Side-chain edits in a nanobody against an assimilatory nitrite reductase small subunit

An arginine on one strand of the target stands out in this site, offering a positive tip for charge pairing and a long stem for nonpolar contact. The target is the small subunit of assimilatory nitrite reductase (NAD(P)H) from Pseudomonadota, and the binder is a 126-residue nanobody. All structures and outcomes here are computed, with no measured affinities behind them.

Target sequence: MKDWTAVCSLDELPRLGARRVARARGMPVALFRTGDDRVFALLDRCPHKGGPLSQGIVYGDGVACPLHNQTISLADGHARAPDEGCTPTFACKLEDGRVWLDAEELAAKALDLQAPVAGPCAKAQA

Starting binder: QVQLVESGGGSVQAGGSLRLSCAASGNTSILVTMGWFRQAPGKEREGVAALLTGDGSTYYADSVKGRFTVSLDNAKNTVYLQMNSLKPEDTALYYCAAKRVDLDGSQSEAIFYNYWGQGTQVTVSA

Structure prediction before any mutation:
């Protein structure tokens, strides 16, 4: 069972945009809202050069990296072909008008990443 | 896994002062914000003050600005609320609370706080 923590109301996220979520350890989490009000969470780090995905352009179900305009899928954090690379995802849900993240993931996931994870998306990265 | 214990409540005449303490124990390294709420009889719980543990930034409800000061002693994992120029409307049960995540300091609602103390009563007589 996931340990959900409330982060914000949906209205606090810009449609087709993102906000940064601070946590005690590790890089911030980028929290995205699509044009049709779905929510997704990725590490705030582009897999190619490490740019902040929260500053990227959201369109459809992807985000374009602000540094090199590579598109990352919001659902799985994978760069779209022909680009390669993965960004860690965080479990996220919309419930009762509020956005929730998995507190265990916030405490433990992707704490020590120093460089972008270039190359094919490997399952072991999870 | 985090425990918060308040102390320092009591009775005081209008114009007086009290200092509340909240000792945090357990896995306190996961906390990014500590704050104070209060609840008067028949009213909803409201945010009073908050402090971001990383940079020490503070936030106050308009009703207490200039009269209340929140501070943190990192060595003791203790947050304080200094309450000066107390008024009868400050009478309430005061709760210490803490969060694991923060969206740039903008969420003051109780639902966003993960850990709570049992409360300490403050009574201000006219």
């Amino acid at each position: 069972m996931k340990d959900w923590t409330a982060v914000c109301s949906l209205d606090e996220l810009p449609r087709l945009g993102a906000r940064r979520v601070a946590r005690a350890r590790g890089m911030p989490v980028a929290l995205f809202r699509t044009g049709d009000d779905r929510v997704f969470a990725l590490l705030d780090r582009c897999p190619h050069k490490g740019g902040p995905l929260s500053q990227g352009i959201v369109y459809g179900d992807g985000v374009a990296c602000p540094l090199h305009n590579q598109t990352i899928s919001l659902a799985d954090g994978h760069a779209r072909a022909p680009d390669e690379g993965c960004t860690p995802t965080f479990a996220c849900k919309l419930e009762d008008g509020r956005v929730w993240l998995d507190a265990e993931e916030l405490a433990a996931k992707a704490l020590d990443l120093q460089a972008p994870v270039a190359g094919p998306c490997a399952k072991a990265q999870a | 896994q985090v425990q918060l214990v308040e102390s320092g409540g009591g009775s005081v005449q209008a114009g007086g002062s009290l200092r509340l303490s909240c000792a945090a124990s357990g896995n306190t390294s996961i906390l990014v914000t500590m704050g104070w709420f209060r609840q008067a009889p028949g009213k909803e719980r409201e945010g009073v003050a908050a402090l971001l543990t990383g940079d020490g930034s503070t936030y106050y409800a308009d009703s207490v600005k200039g009269r209340f000061t929140v501070s943190l002693d990192n060595a003791k994992n203790t947050v304080y609320l200094q309450m000066n120029s107390l008024k009868p409307e400050d009478t309430a049960l005061y709760y210490c609370a803490a969060k694991r995540v923060d969206l740039d300091g903008s969420q003051s609602e109780a639902i966003f706080y993960n850990y709570w103390g049992q409360g300490t009563q403050v009574t201000v007589s006219a």

Numbering runs sequentially along each chain and follows no antibody scheme. At the start, the binder's CDR3 loop meets that arginine, target R19, through L103 and D104. Binder V101 and F112 lie against nonpolar residues around target V7, and binder R100 pairs with target D3. From CDR1, V32 touches target R23 and A24. Each step edits the parent, the best design so far.

In step 1, L103Q renders the binder less potent in the prediction. The parent's leucine rests against target C8 and R19, whereas the glutamine variant cannot be placed reliably. A polar amide is probably a poor substitute for that nonpolar contact. Leucine stays.

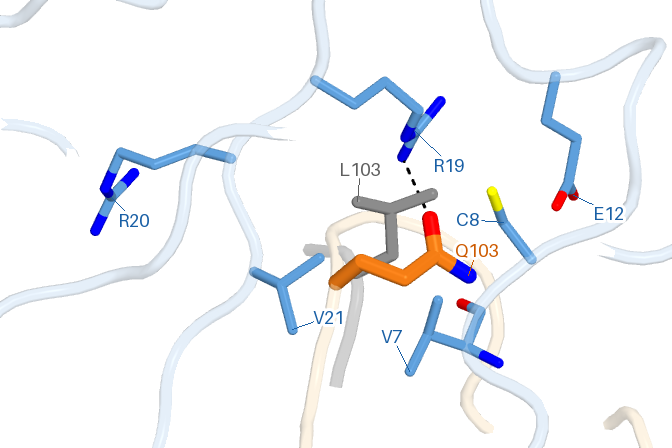
Binder L103Q near target C8, E12 and R19, with the old side chain gray, the new one orange and target residues blue. These views use one predicted model apiece and draw its polar contacts as dashes; a bond that most other predictions lack is treated as absent in the text.

Step 2 makes K99R in CDR3, and the modelled interface is likely better than the parent's. Lysine has no stable partner, while arginine hydrogen-bonds to the backbone of target V7. Since both are positive, the gain plausibly comes from the reach and hydrogen-bond donors of the guanidinium group. R99 is carried forward.

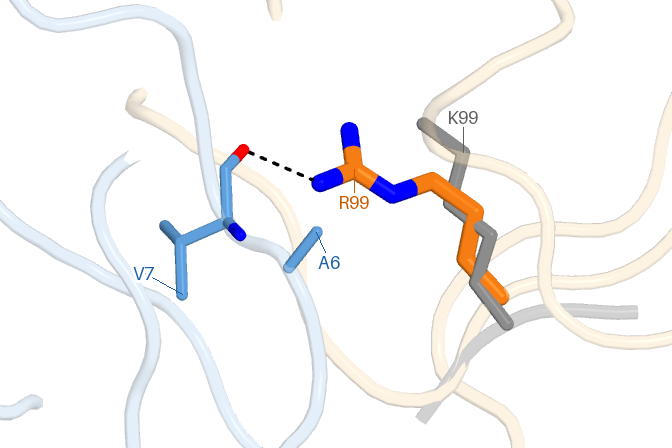
Binder K99R beside target A6 and V7.

When step 3 puts L103Y and I111Y into the binder, predicted affinity falls sharply. In the parent, L103 touches target C8, E12 and R19, and I111 touches target R98. The variant has no dependable binding pose, so crowding by either ring is only a guess. Both edits are dropped.

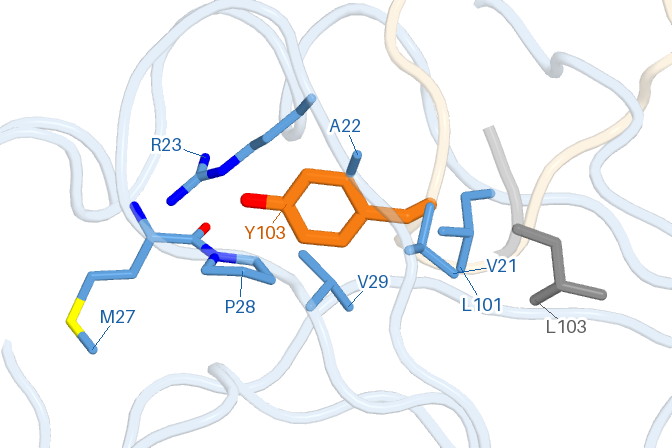
Binder L103Y, with the variant overlaid on the parent's pose, shown with target V21, A22, R23 and P28.

Step 4 combines L103K and D104S, and the predicted hold on the target is far looser than the parent's. Besides the leucine contact, the edits remove the salt bridge from D104 to target R19 and bring a positive charge near that arginine. Either could matter, but the pose is too uncertain to tell. The parent stands.

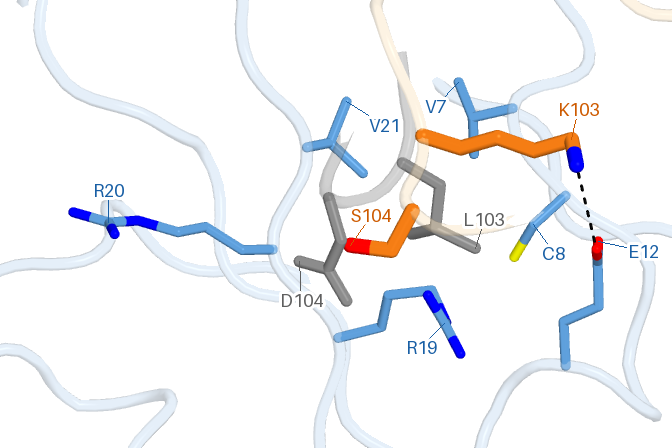
Binder L103K and D104S near target C8, E12, R19 and R20.

In step 5, L103E with F112L probably impairs recognition severely, per the model. No trustworthy pose emerges. Glutamate puts a charge where leucine sat beside target E12, and the smaller residue at 112 replaces a ring spanning target A6 through S9 and R98. The two effects cannot be separated, and neither edit is kept.

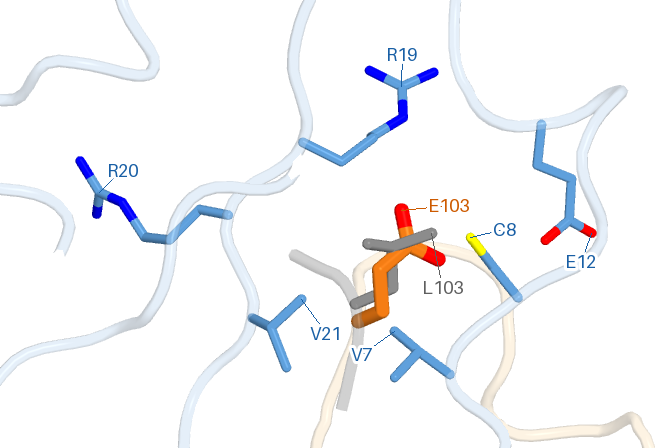
Binder L103E among target C8, E12 and R19.

In the D102Y variant of step 6, computed recognition is improved over the parent. Both residues make the same backbone-to-backbone hydrogen bond with target A22, so the contacts do not explain the gain. Y102 is carried forward.

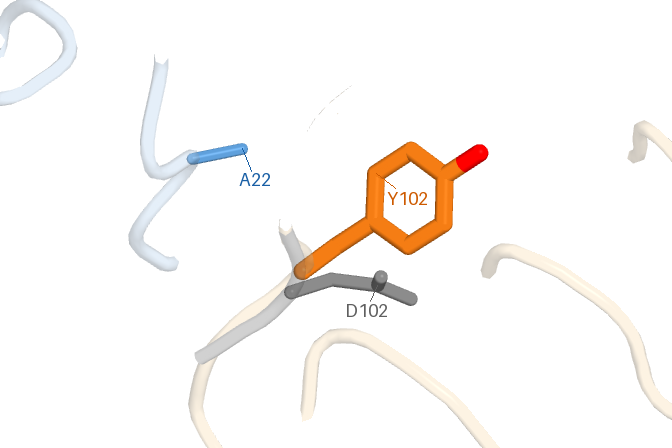
Binder D102Y next to target A22.

Step 7 introduces V32Y and D104E, which are predicted to render the binder more potent. In CDR1, the larger tyrosine keeps the contacts with target R23 and A24 and adds A22. The parent's D104 now forms its salt bridge with target R20, and glutamate preserves it, along with the hydrogen bonds involving R19 and R20. Binder V101 also gains contact with target L106. Broader coverage may help, though neither edit is tested alone. Both are kept.

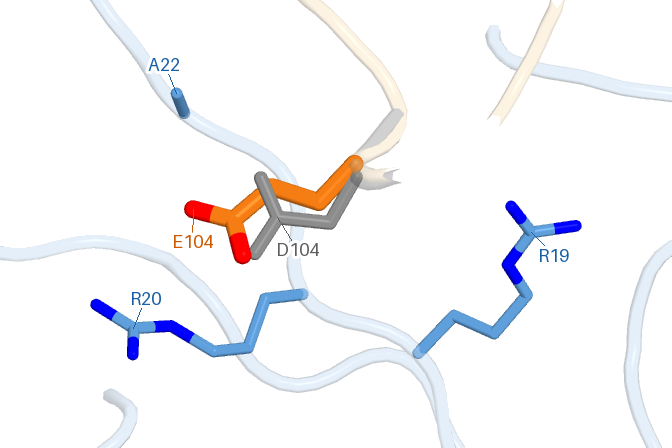
Binder D104E with target R19, R20 and A22.

For L103F in step 8, the modelled interface is likely worse than the parent's. The ring keeps leucine's partners and adds target V7, L13 and V21. However, binder V101 loses target L106, and E104 loses its backbone pairing and packing with target R20. The extra bulk appears to unsettle the neighboring residues, and leucine remains.

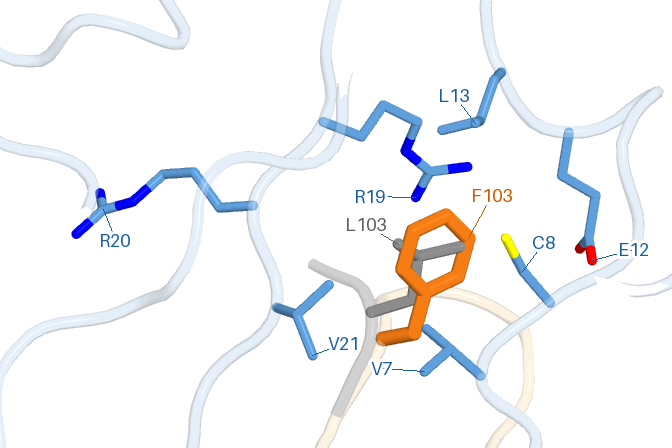
Binder L103F among target V7, C8, E12, L13, R19 and V21.

When step 9 brings in S29T and R99P, expected affinity falls steeply. Binder position 29 only grazes target A24 with either residue. Proline gives up the hydrogen bonds that R99 now makes to the backbone of target A6 and V7, and binder F112 loses target R98. Proline is the likelier cause, although it is not isolated. The pair is discarded.

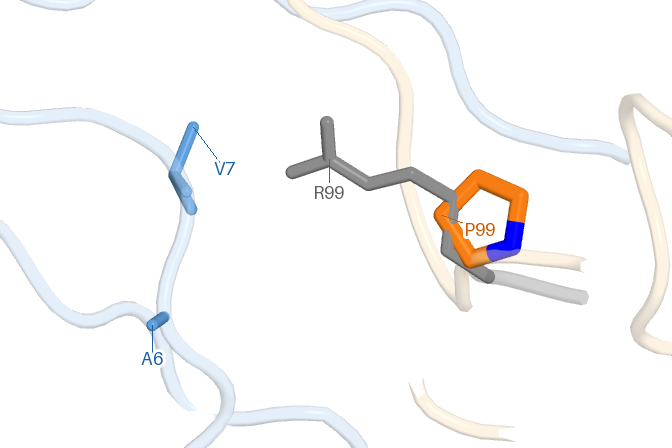
Binder R99P beside target A6 and V7.

Step 10 tries I111E, and the computed hold on the target is about as firm as the parent's. A marginal contact with target R98 becomes a salt bridge, whose benefit may be offset by the cost of taking water away from the charges. The parent retains I111.

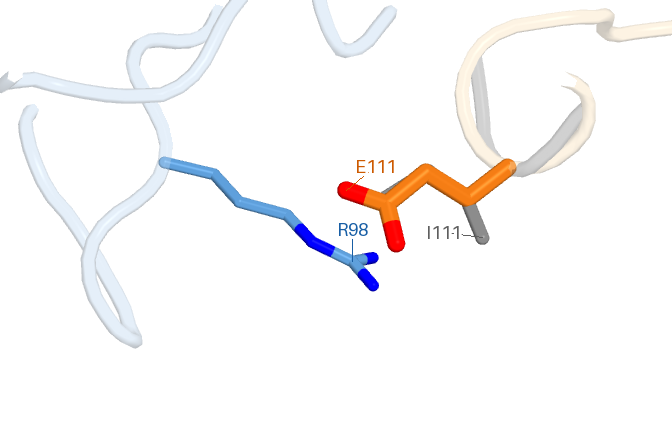
Binder I111E facing target R98.

In step 11, I30F with R99K is predicted to impair recognition greatly. Phenylalanine lies against target R25 and A107, where isoleucine only brushed A24 and A107. Lysine, however, loses the backbone hydrogen bonds to target A6 and V7. This agrees with step 2, though the phenylalanine may share the responsibility. Neither edit is kept.

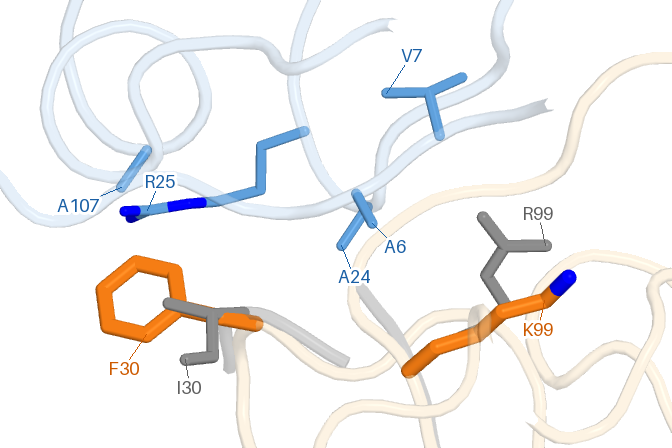
Binder I30F and R99K with target A6, V7, A24, R25 and A107.

In the R99V and R100Y variant of step 12, modelled recognition is far poorer than in the parent. Valine cannot make arginine's hydrogen bonds to target A6 and V7. Tyrosine still touches target A103 but loses both the hydrogen bond to its backbone and the salt bridge to target D3. New contacts elsewhere apparently fail to compensate, and both arginines stay.

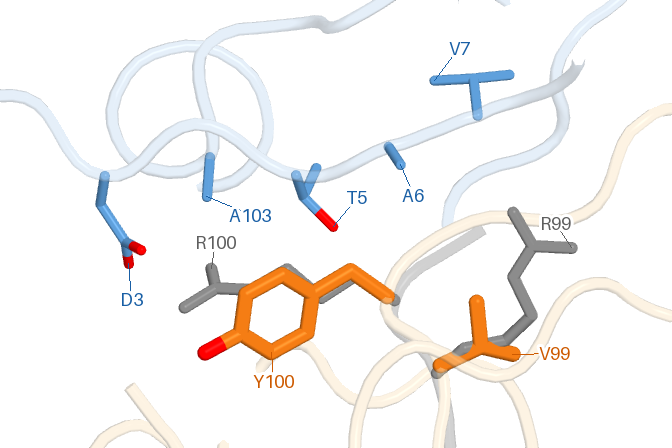
Binder R99V and R100Y near target D3, A6, V7 and A103.

Step 13 pairs L103Y with E104Y, rendering the binder less potent by prediction. Y103 adds target V7 and V21 and a hydrogen bond to the backbone of E12, but Y104 keeps none of glutamate's stable contacts with target R19 and R20. Binder E109 also comes close to the like-charged target E12. These costs seem to outweigh the additions, and the parent is unchanged.

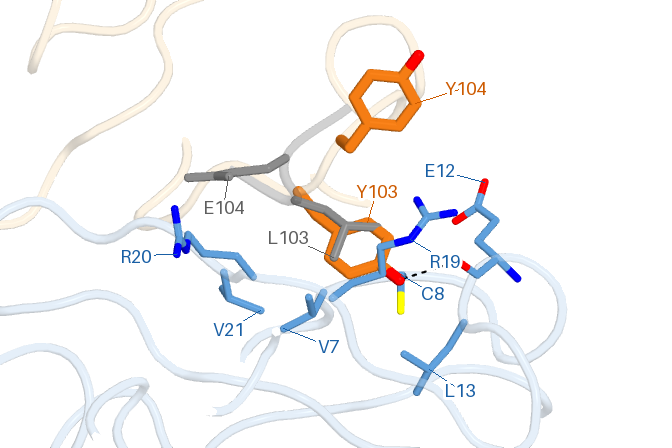
Binder L103Y and E104Y near target V7, E12, R19, R20 and V21.

With R100Q and G105W in step 14, the computed interface is likely worse than the parent's. Glutamine keeps the contacts with target A103 but has no charge to pair with D3. Tryptophan finds no steady partner where glycine skimmed target R19, and neighboring E104 loses its backbone pairing with target R20. Either edit could account for the decline, and both are dropped.

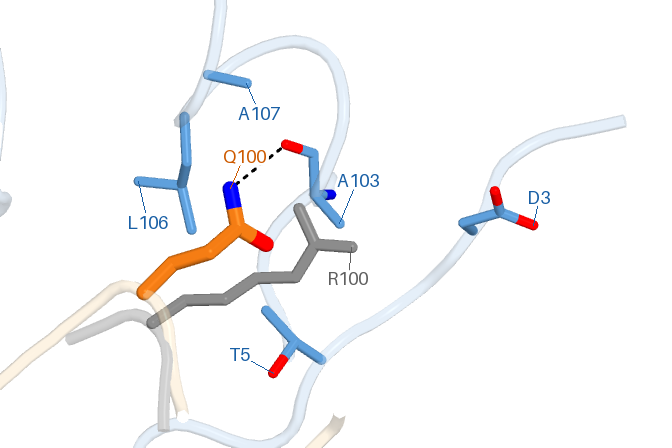
Binder R100Q with target D3 and A103.

When step 15 puts T33V and N114D into the binder, predicted affinity rises. Position 33 in CDR1 has no stable target contact before or after, and aspartate keeps asparagine's hydrogen bond to target T5. Binder V101 gains contact with target T5 and V7. A charged acceptor or a better-seated loop could be responsible, but the contacts do not settle which edit helps. Both are carried forward.

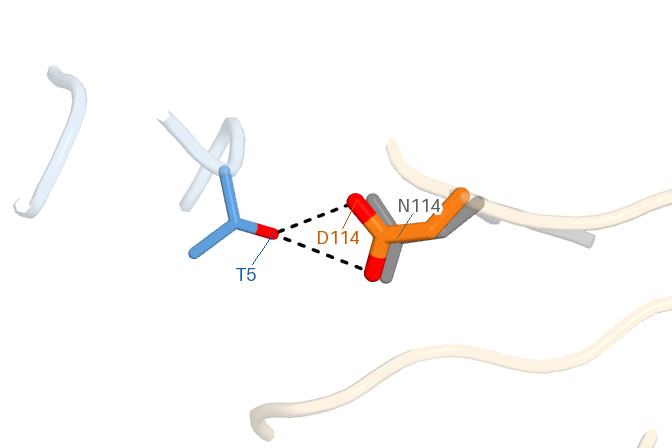
Binder N114D beside target T5.

Step 16 makes R99Y and L103I, and the modelled hold on the target is much looser than the parent's. Tyrosine loses the hydrogen bonds to target A6 and V7. Isoleucine trades target E12 for V7 and V21, while binder E104 loses its backbone pairing with target R20 and V101 loses T5. Both edits plausibly contribute, and neither is kept.

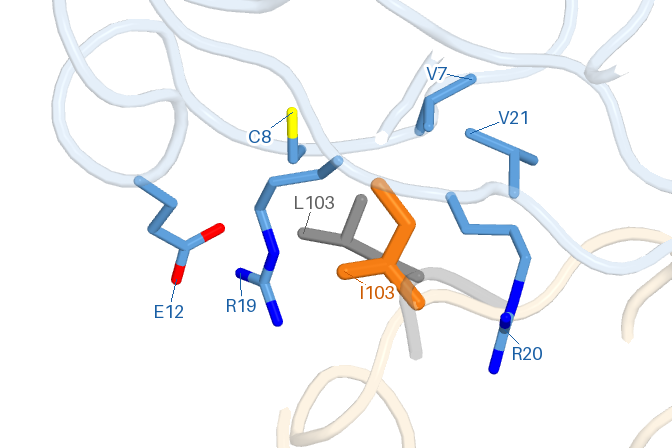
Binder L103I among target V7, C8, E12, R19 and V21.

The best design is the product of step 15, carrying V32Y, T33V, K99R, D102Y, D104E and N114D. It is predicted to bind far better than the start, with a confidently modelled interface.

Final binder: QVQLVESGGGSVQAGGSLRLSCAASGNTSILYVMGWFRQAPGKEREGVAALLTGDGSTYYADSVKGRFTVSLDNAKNTVYLQMNSLKPEDTALYYCAARRVYLEGSQSEAIFYDYWGQGTQVTVSA

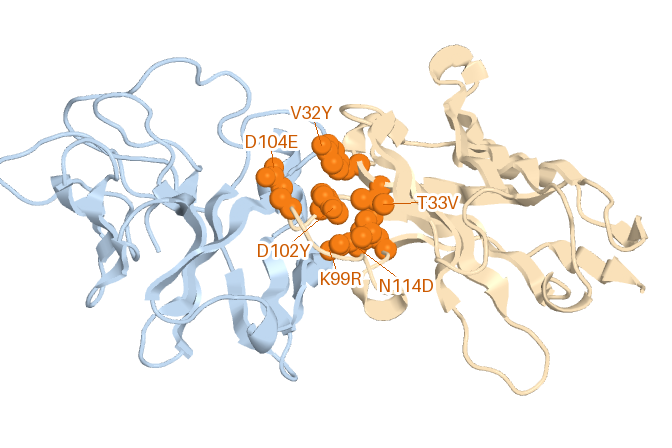
The final complex, with the target pale blue, the binder pale orange and side chains that differ from the start as orange spheres.

For this target, the predictions favor an interface carried mainly by CDR3. Binder position 99 is best as arginine, hydrogen-bonding to the backbone of target A6 and V7, and position 103 as leucine, against target C8, E12 and R19. An arginine at binder 100 complements target D3, and an acid at 104 complements target R20, though these are only edited alongside other positions. Binder V101 and F112 supply nonpolar contact around target V7. Tyrosine is favored over aspartate at 102, where the backbone pairs with target A22. Y32, V33 and D114 belong to the best design without individual evidence of benefit.

The predictions argue against replacing R99, putting a polar or bulkier side chain at 103, or disturbing the backbone pairing of binder 104 with target R20. Added contact is not sufficient in itself, since a larger ring at 103 lowers predicted binding and a new salt bridge at 111 leaves it about the same.